MraZ is a bacterial transcriptional regulator, and the version targeted here, possibly a single domain, came from Burkholderiaceae. The site comprised helices bearing aliphatic and polar side chains, strands bearing several charges, and adjoining loops.

Target sequence: MFEGSFPLSLDAKGRLTIPSQWRGVLEEQGVRKLVLTRHFGDLLRIYPLPEWEKVREHIASVLTSKDDRIRRLLIGSAETVEMDGAGRILVSPILRRAGKLDRKVVMVGDLTRFELWDEQIWEAYLDKQAAAGLPEDLGDIPGL

Starting nanobody: EVQLVESGGGLVQAGGSLRLSCVASGISLEGELLAWYRQPPGNERDWVATIIWDFTFYADSVKGRFTVSRDNAKNTLYLQMNSLEPEDTATYYCWDVFNNIWGQGTLVTVSS

The predicted pose of the binder on its target:
């Protein structure tokens, strides 16, 4: 499980370092390969390869040839990368444009995967969430 | 704790309707790849419907009768089931595919 958010910087080549806490989790799982993909909105998602395989199988089983746009967005944008010896991954120019990433980024844990946001876009998203208030139906959710 | 909790199942006569709900806690459903599956008694889980953003997909057996939808403000996935048949009897599960989280299921029984 991946939790928290880490401000990071992309280097001149477009690499970033996976936070050490999360590298430890990945090593424990025996995972060296990650899959970066675009998501709806201005962010990228980063999956451990085994988790991506589950997503890919479902998408492939339910999407037909008539749904090329969804297949291109989700499967076609996916890039497998391997962490180097320093725990860095490369974010390609195409994916950096898709996520509107500048140099300063935020990596956000999201249970079994990560998200990668431009820092300014992430801060604007948080400001909107703070202004939105509590959802009306939270009282119906068990454990709240 | 992150949970998906289904509700709205029950006993209904053939030709009737039910609306299932899947309420998420601990995660947001916005932007997720969400699916309904069902497990008929003594059988394996079968895919029913999928929604991502504004795109919906349905198994052939339910097209025209079932509608999947999502209300992001209520963090809830829905399955509207119309013209129910005895063959629709199953435990229905919601699945957040990107997060690989399943609900506990809700039983739908369609009597003839």
């Amino acid at each position: 499980m991946f939790e928290g958010s880490f401000p990071l910087s992309l280097d001149a080549k477009g690499r970033l370092t996976i936070p050490s806490q999360w590298r430890g989790v990945l090593e424990e799982q025996g995972v060296r390969k990650l899959v970066l993909t675009r998501h709806f909105g201005d962010l990228l998602r980063i999956y451990p390869l085994p988790e991506w395989e589950k997503v890919r199988e479902h998408i492939a089983s339910v999407l037909t040839s008539k749904d090329d746009r969804i297949r291109r967005l989700l499967i076609g944008s996916a890039e497998t990368v391997e962490m180097d010896g320093a725990g860095r991954i490369l974010v390609s120019p195409i994916l950096r444009r898709a996520g509107k990433l500048d140099r300063k980024v935020v990596m956000v844990g999201d249970l079994t995967r990560f998200e990668l946001w431009d820092e300014q876009i992430w801060e604007a998203y948080l400001d909107k969430q703070a202004a939105a208030g509590l959802p009306e139906d939270l009282g119906d959710i068990p454990g709240l | 704790e992150v949970q998906l909790v289904e509700s709205g199942g029950g006993l209904v006569q053939a030709g009737g309707s039910l609306r299932l709900s899947c309420v998420a806690s601990g995660i947001s459903l916005e932007g997720e790849l969400l699916a309904w599956y069902r497990q008929p008694p003594g059988n394996e889980r079968d895919w029913v419907a999928t929604i991502i953003w504004d795109f919906t997909f349905y198994a052939d057996s339910v097209k025209g009768r079932f509608t999947v939808s999502r209300d992001n403000a209520k963090n809830t996935l829905y399955l509207q089931m119309n013209s129910l048949e005895p063959e629709d009897t199953a435990t229905y599960y919601c699945w957040d595919v990107f997060n690989n989280i399943w609900g506990q299921g809700t039983l739908v029984t369609v009597s003839s």

All structures and outcomes below were computed, not measured, and real binding may differ. Numbering is sequential along each chain rather than by an antibody scheme. Each step mutated the parent sequence, the best nanobody up to that point.

## Step 1: Positions 35 and 53

Ala35Gln added an amide in CDR1, and Trp53Leu removed an aromatic ring from CDR2. The starting nanobody could not be placed reliably on MraZ, so neither original residue had known contacts. Predicted binding was reduced. The variant's placement was also uncertain, leaving no structural explanation.

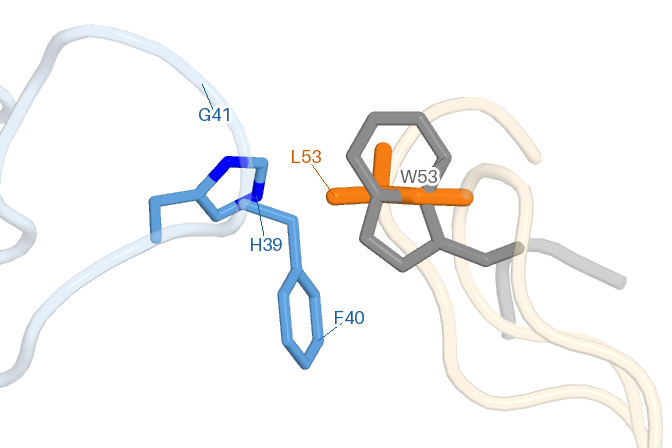
Trp53Leu near target His39, Phe40 and Gly41, with the old side chain gray, the new one orange and target residues blue. Here and below, any dashes link polar atoms that lie close in one sampled model; the text goes by what most predictions agree on, which may be fewer bonds.

## Step 2: All three CDRs

Ile27Tyr, Trp53Tyr, Trp95Gln and Phe98Gln made the unplaced parent's loops more polar. Predicted binding was essentially unchanged, and no dependable interface emerged.

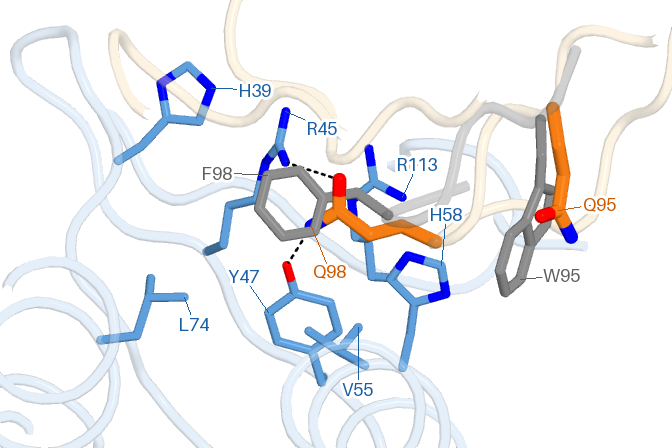
Phe98Gln and Trp95Gln near target His39, Arg45, Val55 and His58.

## Step 3: Positions 27, 50, 55 and 100

Ile27Tyr, Thr50Ile, Phe55Tyr and Asn100Lys again replaced residues with no established partners. The variant was a poorer predicted binder, and its orientation remained unresolved.

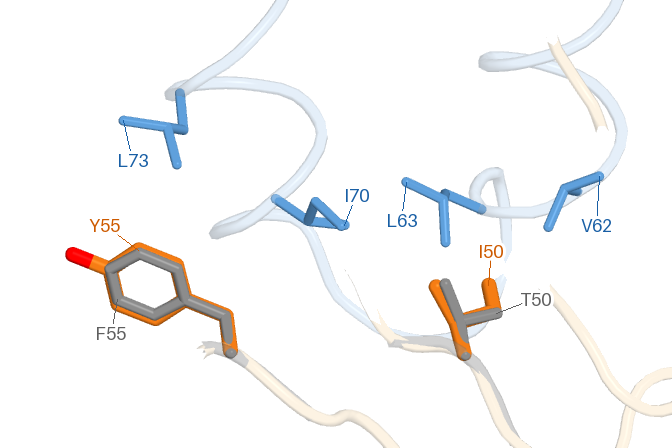
Thr50Ile and Phe55Tyr near target Val62, Leu63 and Ile70, with the old binder laid onto the new pose.

## Step 4: Conservative exchanges

Leu33Ile, Ile52Val, Trp53Tyr and Asn99Asp swapped similar side chains in the same unplaced parent. This combination came out behind in the prediction, with no trustworthy contacts to show why.

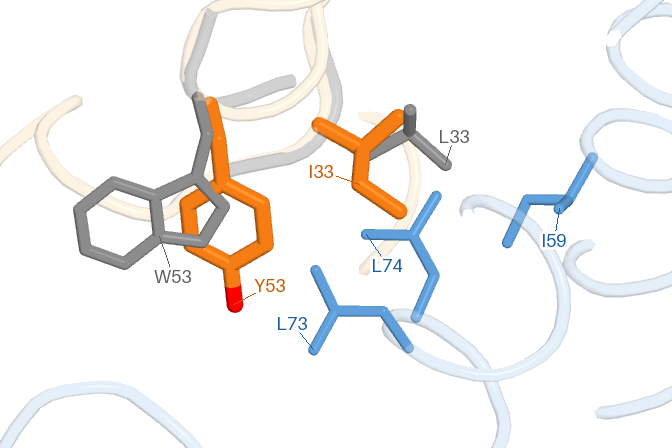
Trp53Tyr and Leu33Ile near target Ile59, Leu73 and Leu74, with the old binder laid onto the new pose.

## Step 5: Smaller side chains

Ala35Gly, Phe55Leu, Phe57Leu and Val97Ala trimmed nonpolar residues whose partners were unknown. Together they were expected to reduce affinity. The complex stayed ill defined, and the starting nanobody remained the parent sequence.

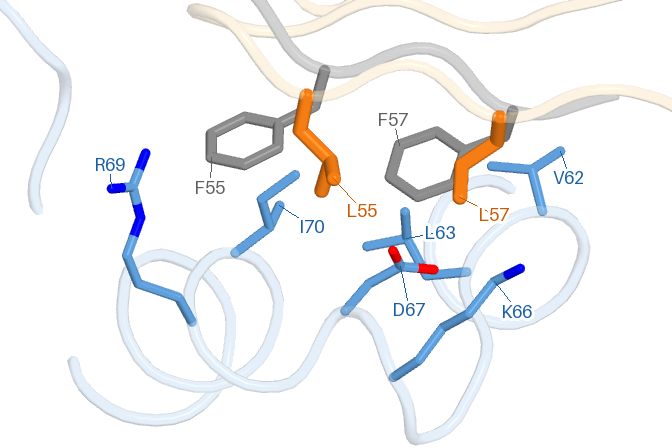
Phe57Leu and Phe55Leu near target Val62, Leu63, Asp67 and Ile70.

## Step 6: Larger side chains and a charge

Leu33Phe and Ala35Ile in CDR1 and Val97Leu in CDR3 added nonpolar bulk, while Phe57Lys put a positive charge in CDR2. None of the old residues had defined contacts.

Predicted binding was improved, and all four mutations entered the parent sequence. The nanobody now had a credible placement. Its Phe33 lay against target Ile59, Val62, Leu63 and Leu74, its Ile35 against Val62, and its Leu97 against His58 and Ile59. Binder Lys57 formed a salt bridge with target Asp67. Covering this largely hydrophobic surface probably helped, although no mutation could be credited alone.

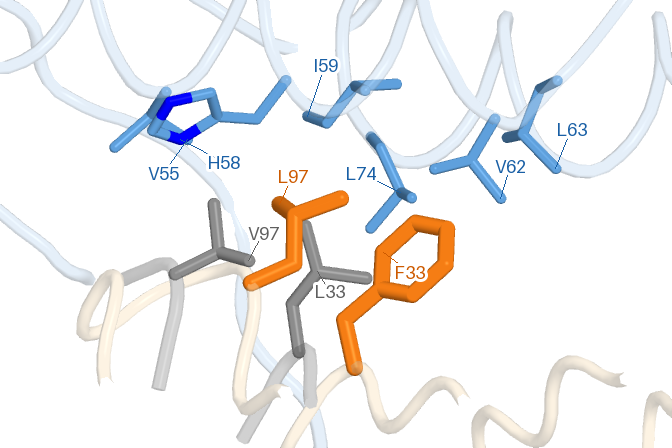
Leu33Phe and Val97Leu near target His58, Ile59, Val62, Leu63 and Leu74.

## Step 7: Positions 32 and 52

Glu32Val removed a CDR1 carboxylate that formed salt bridges with target Arg45 and Arg113. Ile52Leu reshaped a CDR2 side chain touching target Leu74.

Predicted binding was greatly reduced, and the nanobody lost its defined placement. Leaving the arginines without their acidic partner was a plausible cause, though the altered branching at position 52 may have contributed.

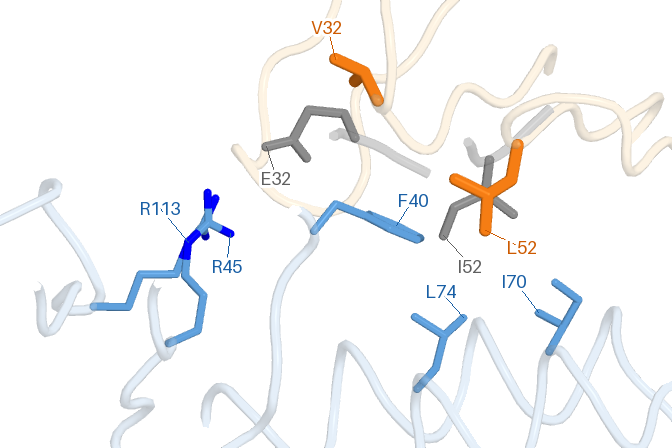
Ile52Leu and Glu32Val near target Arg45, Leu74 and Arg113.

## Step 8: Positions 31 and 55

Gly31Phe placed a ring where the binder had only grazed target His39 and Phe40. Phe55Tyr added a hydroxyl to a ring resting on target Ile70.

The variant was a far better predicted binder and became the parent sequence. Its Phe31 nestled among target His39, Phe40, Leu43, Trp117 and Tyr125, with a backbone hydrogen bond to His39. Its Tyr55 kept the Ile70 contact and hydrogen-bonded to target Asp68. Elsewhere, binder Glu30 gained a hydrogen bond to target Tyr125, while binder Lys57 lost its salt bridge.

Filling an aromatic-rich patch and adding polar contacts probably both helped, but their shares were not separated. Phe55Tyr had also appeared in the unsuccessful step 3, so its value may depend on the surrounding sequence.

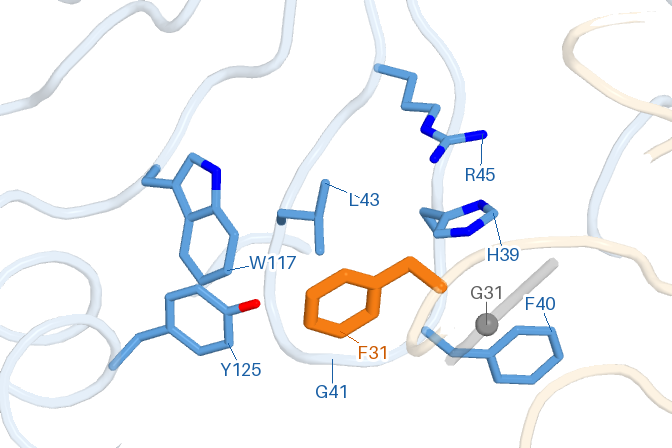
Gly31Phe near target His39, Phe40, Leu43, Trp117 and Tyr125.

## Step 9: Positions 33 and 97

Phe33Leu shrank the residue touching target Val62, Leu63 and Leu74, and Leu97Val shortened the one touching target His58, Ile59 and Val62.

Predicted binding was about unchanged, and the parent was kept. Binder Leu33 no longer reached Leu74, but Val97 retained the same partners, and Tyr55 moved its hydrogen bond from target Asp68 to Asp67. In this background, smaller hydrophobic residues apparently sufficed.

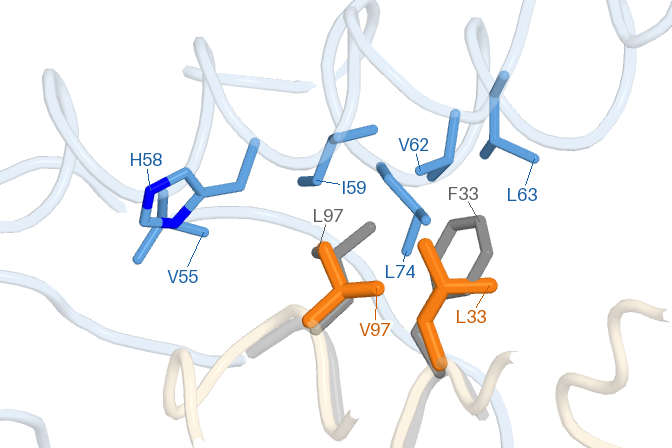
Leu97Val and Phe33Leu near target His58, Ile59, Val62, Leu63 and Leu74.

## Step 10: Positions 57 and 97

Lys57Tyr replaced a lysine that only brushed target Asp68. Leu97Val again shortened the side chain beside target His58, Ile59 and Val62.

The pair came out far behind in the prediction. Binder Tyr57 settled against target Ile70, and binder Tyr55 lost its hydrogen bond to Asp68. Binder Val97 gave up target Val62 but gained a backbone hydrogen bond to His58. Since valine was tolerated in step 9, suspicion fell on Tyr57, which may have disturbed neighboring Tyr55.

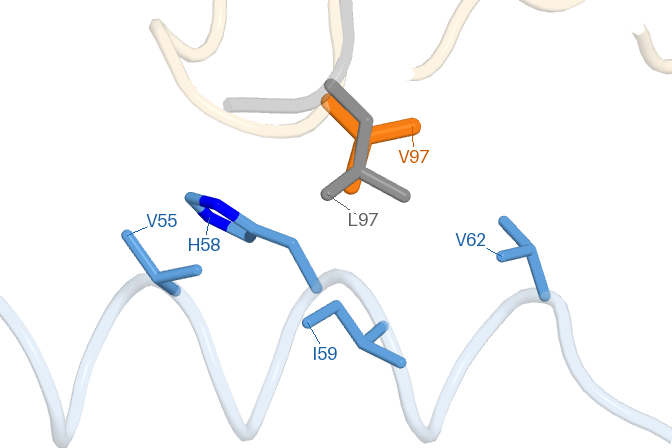
Leu97Val near target Val55, His58, Ile59 and Val62.

## Step 11: Positions 31, 35, 57 and 97

Phe31Gly removed the ring from the target's aromatic patch, while Ile35Ala and Leu97Val trimmed residues touching target Val62. Lys57Phe replaced the lysine near target Asp68.

These reversions were expected to reduce affinity sharply, and no reliable complex remained. Losing hydrophobic contact on both patches was a likely reason. Binder Phe33 and Tyr55 were evidently not enough by themselves.

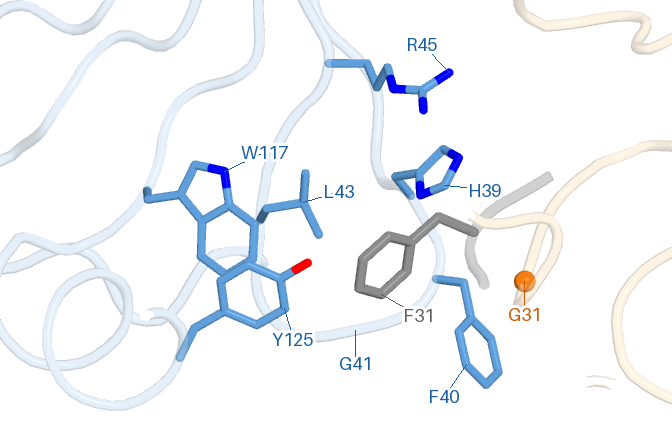
Phe31Gly near target His39, Phe40, Leu43, Trp117 and Tyr125.

## Step 12: A hydroxyl and charged residues

Phe31Tyr added a hydroxyl within the aromatic patch, and Trp53Arg replaced a ring touching target Phe40 and Gly41. Lys57Arg altered the residue near target Asp68, and Asn99Glu replaced a hydrogen-bond partner of target Arg113.

Predicted binding was much reduced. Binder Arg57 and Glu99 formed salt bridges with target Asp67 and Arg113, respectively, but Glu99 also approached the like-charged Asp110. Binder Tyr31 lost contact with target Phe40, Leu43, Trp117 and Tyr125, and the hydrogen bonds from binder Glu30 and Tyr55 disappeared. The new salt bridges apparently could not offset these losses.

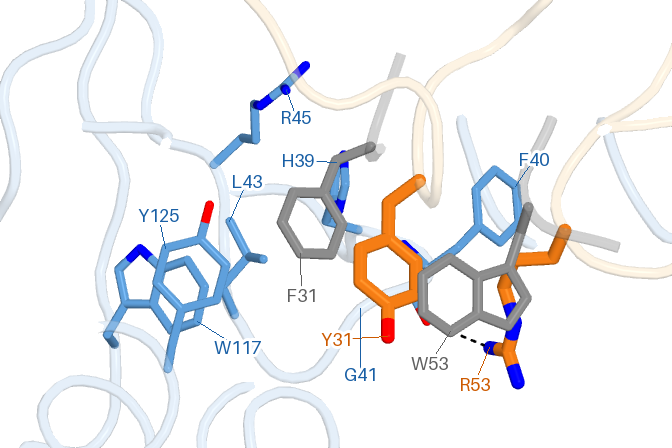
Phe31Tyr and Trp53Arg near target His39, Phe40, Gly41 and Trp117.

## Step 13: Positions 31, 55, 99 and 100

Phe31Leu and Tyr55Leu removed the rings at the aromatic patch and beside target Asp68 and Ile70. Asn99Asp and Asn100Val changed CDR3 residues contacting target Arg113 and His58, respectively.

The result was a much poorer predicted binder with no dependable placement. Leucine may have filled the rings' space inadequately, though the CDR3 mutations could also have mattered.

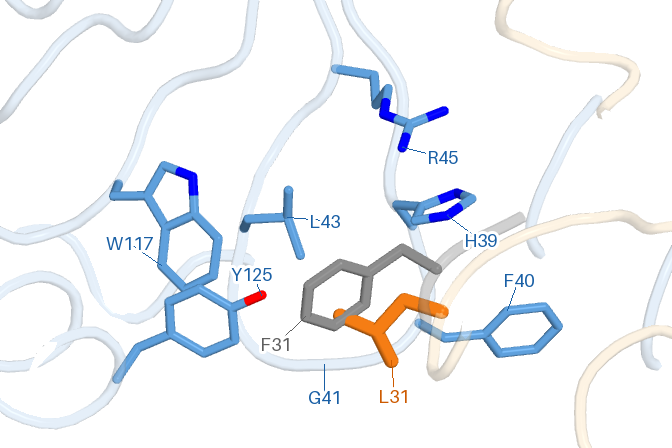
Phe31Leu near target His39, Phe40, Leu43, Trp117 and Tyr125.

## Step 14: Positions 33 and 57

Phe33Leu, at the contact with target Val62, Leu63 and Leu74, was combined with Lys57Tyr, near target Asp68.

The variant came out behind in the prediction. Binder Leu33 only skimmed Val62 and Leu63, Tyr57 leaned on target Lys66 and Asp67, and Tyr55 again lost its hydrogen bond. Together with steps 9 and 10, this suggested that Tyr57 was unfavorable, although it was never tested alone.

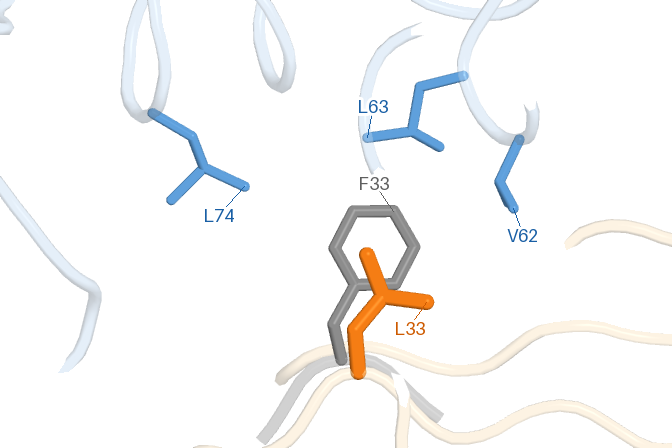
Phe33Leu near target Val62, Leu63 and Leu74.

## Step 15: Positions 33 and 55

Phe33Asn put a small amide in place of the ring against target Val62, Leu63 and Leu74. Tyr55Phe removed the hydroxyl bonded to target Asp68.

Predicted binding was strongly reduced, and the placement became uncertain. Since Phe55 had allowed a defined complex in step 6, a polar residue facing hydrophobic side chains was the likelier culprit.

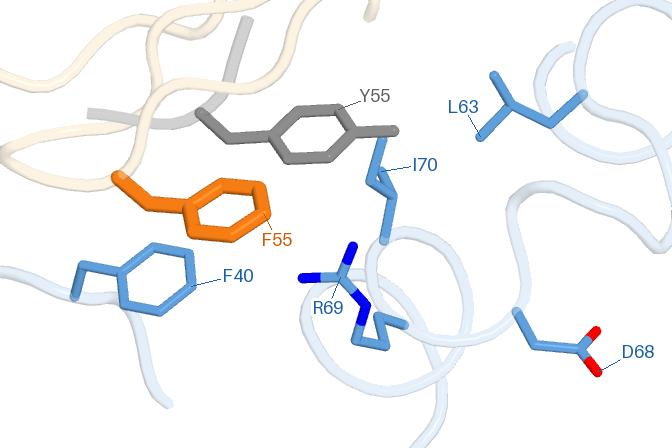
Tyr55Phe near target Leu63, Asp68 and Ile70.

## What the predictions favored

The best design was that of step 8, carrying Gly31Phe, Leu33Phe, Ala35Ile, Phe55Tyr, Phe57Lys and Val97Leu. It was a far better predicted binder than the start, with a moderately confident interface.

Final nanobody: EVQLVESGGGLVQAGGSLRLSCVASGISLEFEFLIWYRQPPGNERDWVATIIWDYTKYADSVKGRFTVSRDNAKNTLYLQMNSLEPEDTATYYCWDLFNNIWGQGTLVTVSS

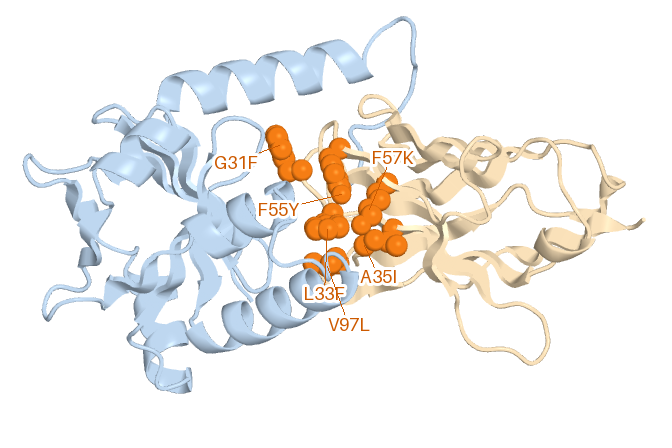
The whole final complex, with the target pale blue, the binder pale orange and side chains that differ from the start as orange spheres.

The predictions favored covering two patches on MraZ. Phenylalanine at binder position 31 suited the aromatic patch around target Phe40, Trp117 and Tyr125. Hydrophobic residues at binder positions 33, 35 and 97, alongside Trp95, suited the surface around target Ile59 and Val62, with some latitude in size at 33 and 97.

Polar contacts completed the interface: binder Glu32 with target Arg45 and Arg113, binder Asn99 with Arg113, and binder Tyr55 with target Asp68. Judging from combined mutations, the changes to avoid were replacing Phe31, removing the acid at 32, making 33 polar, placing an aromatic ring at 57, and gaining salt bridges at the expense of packing.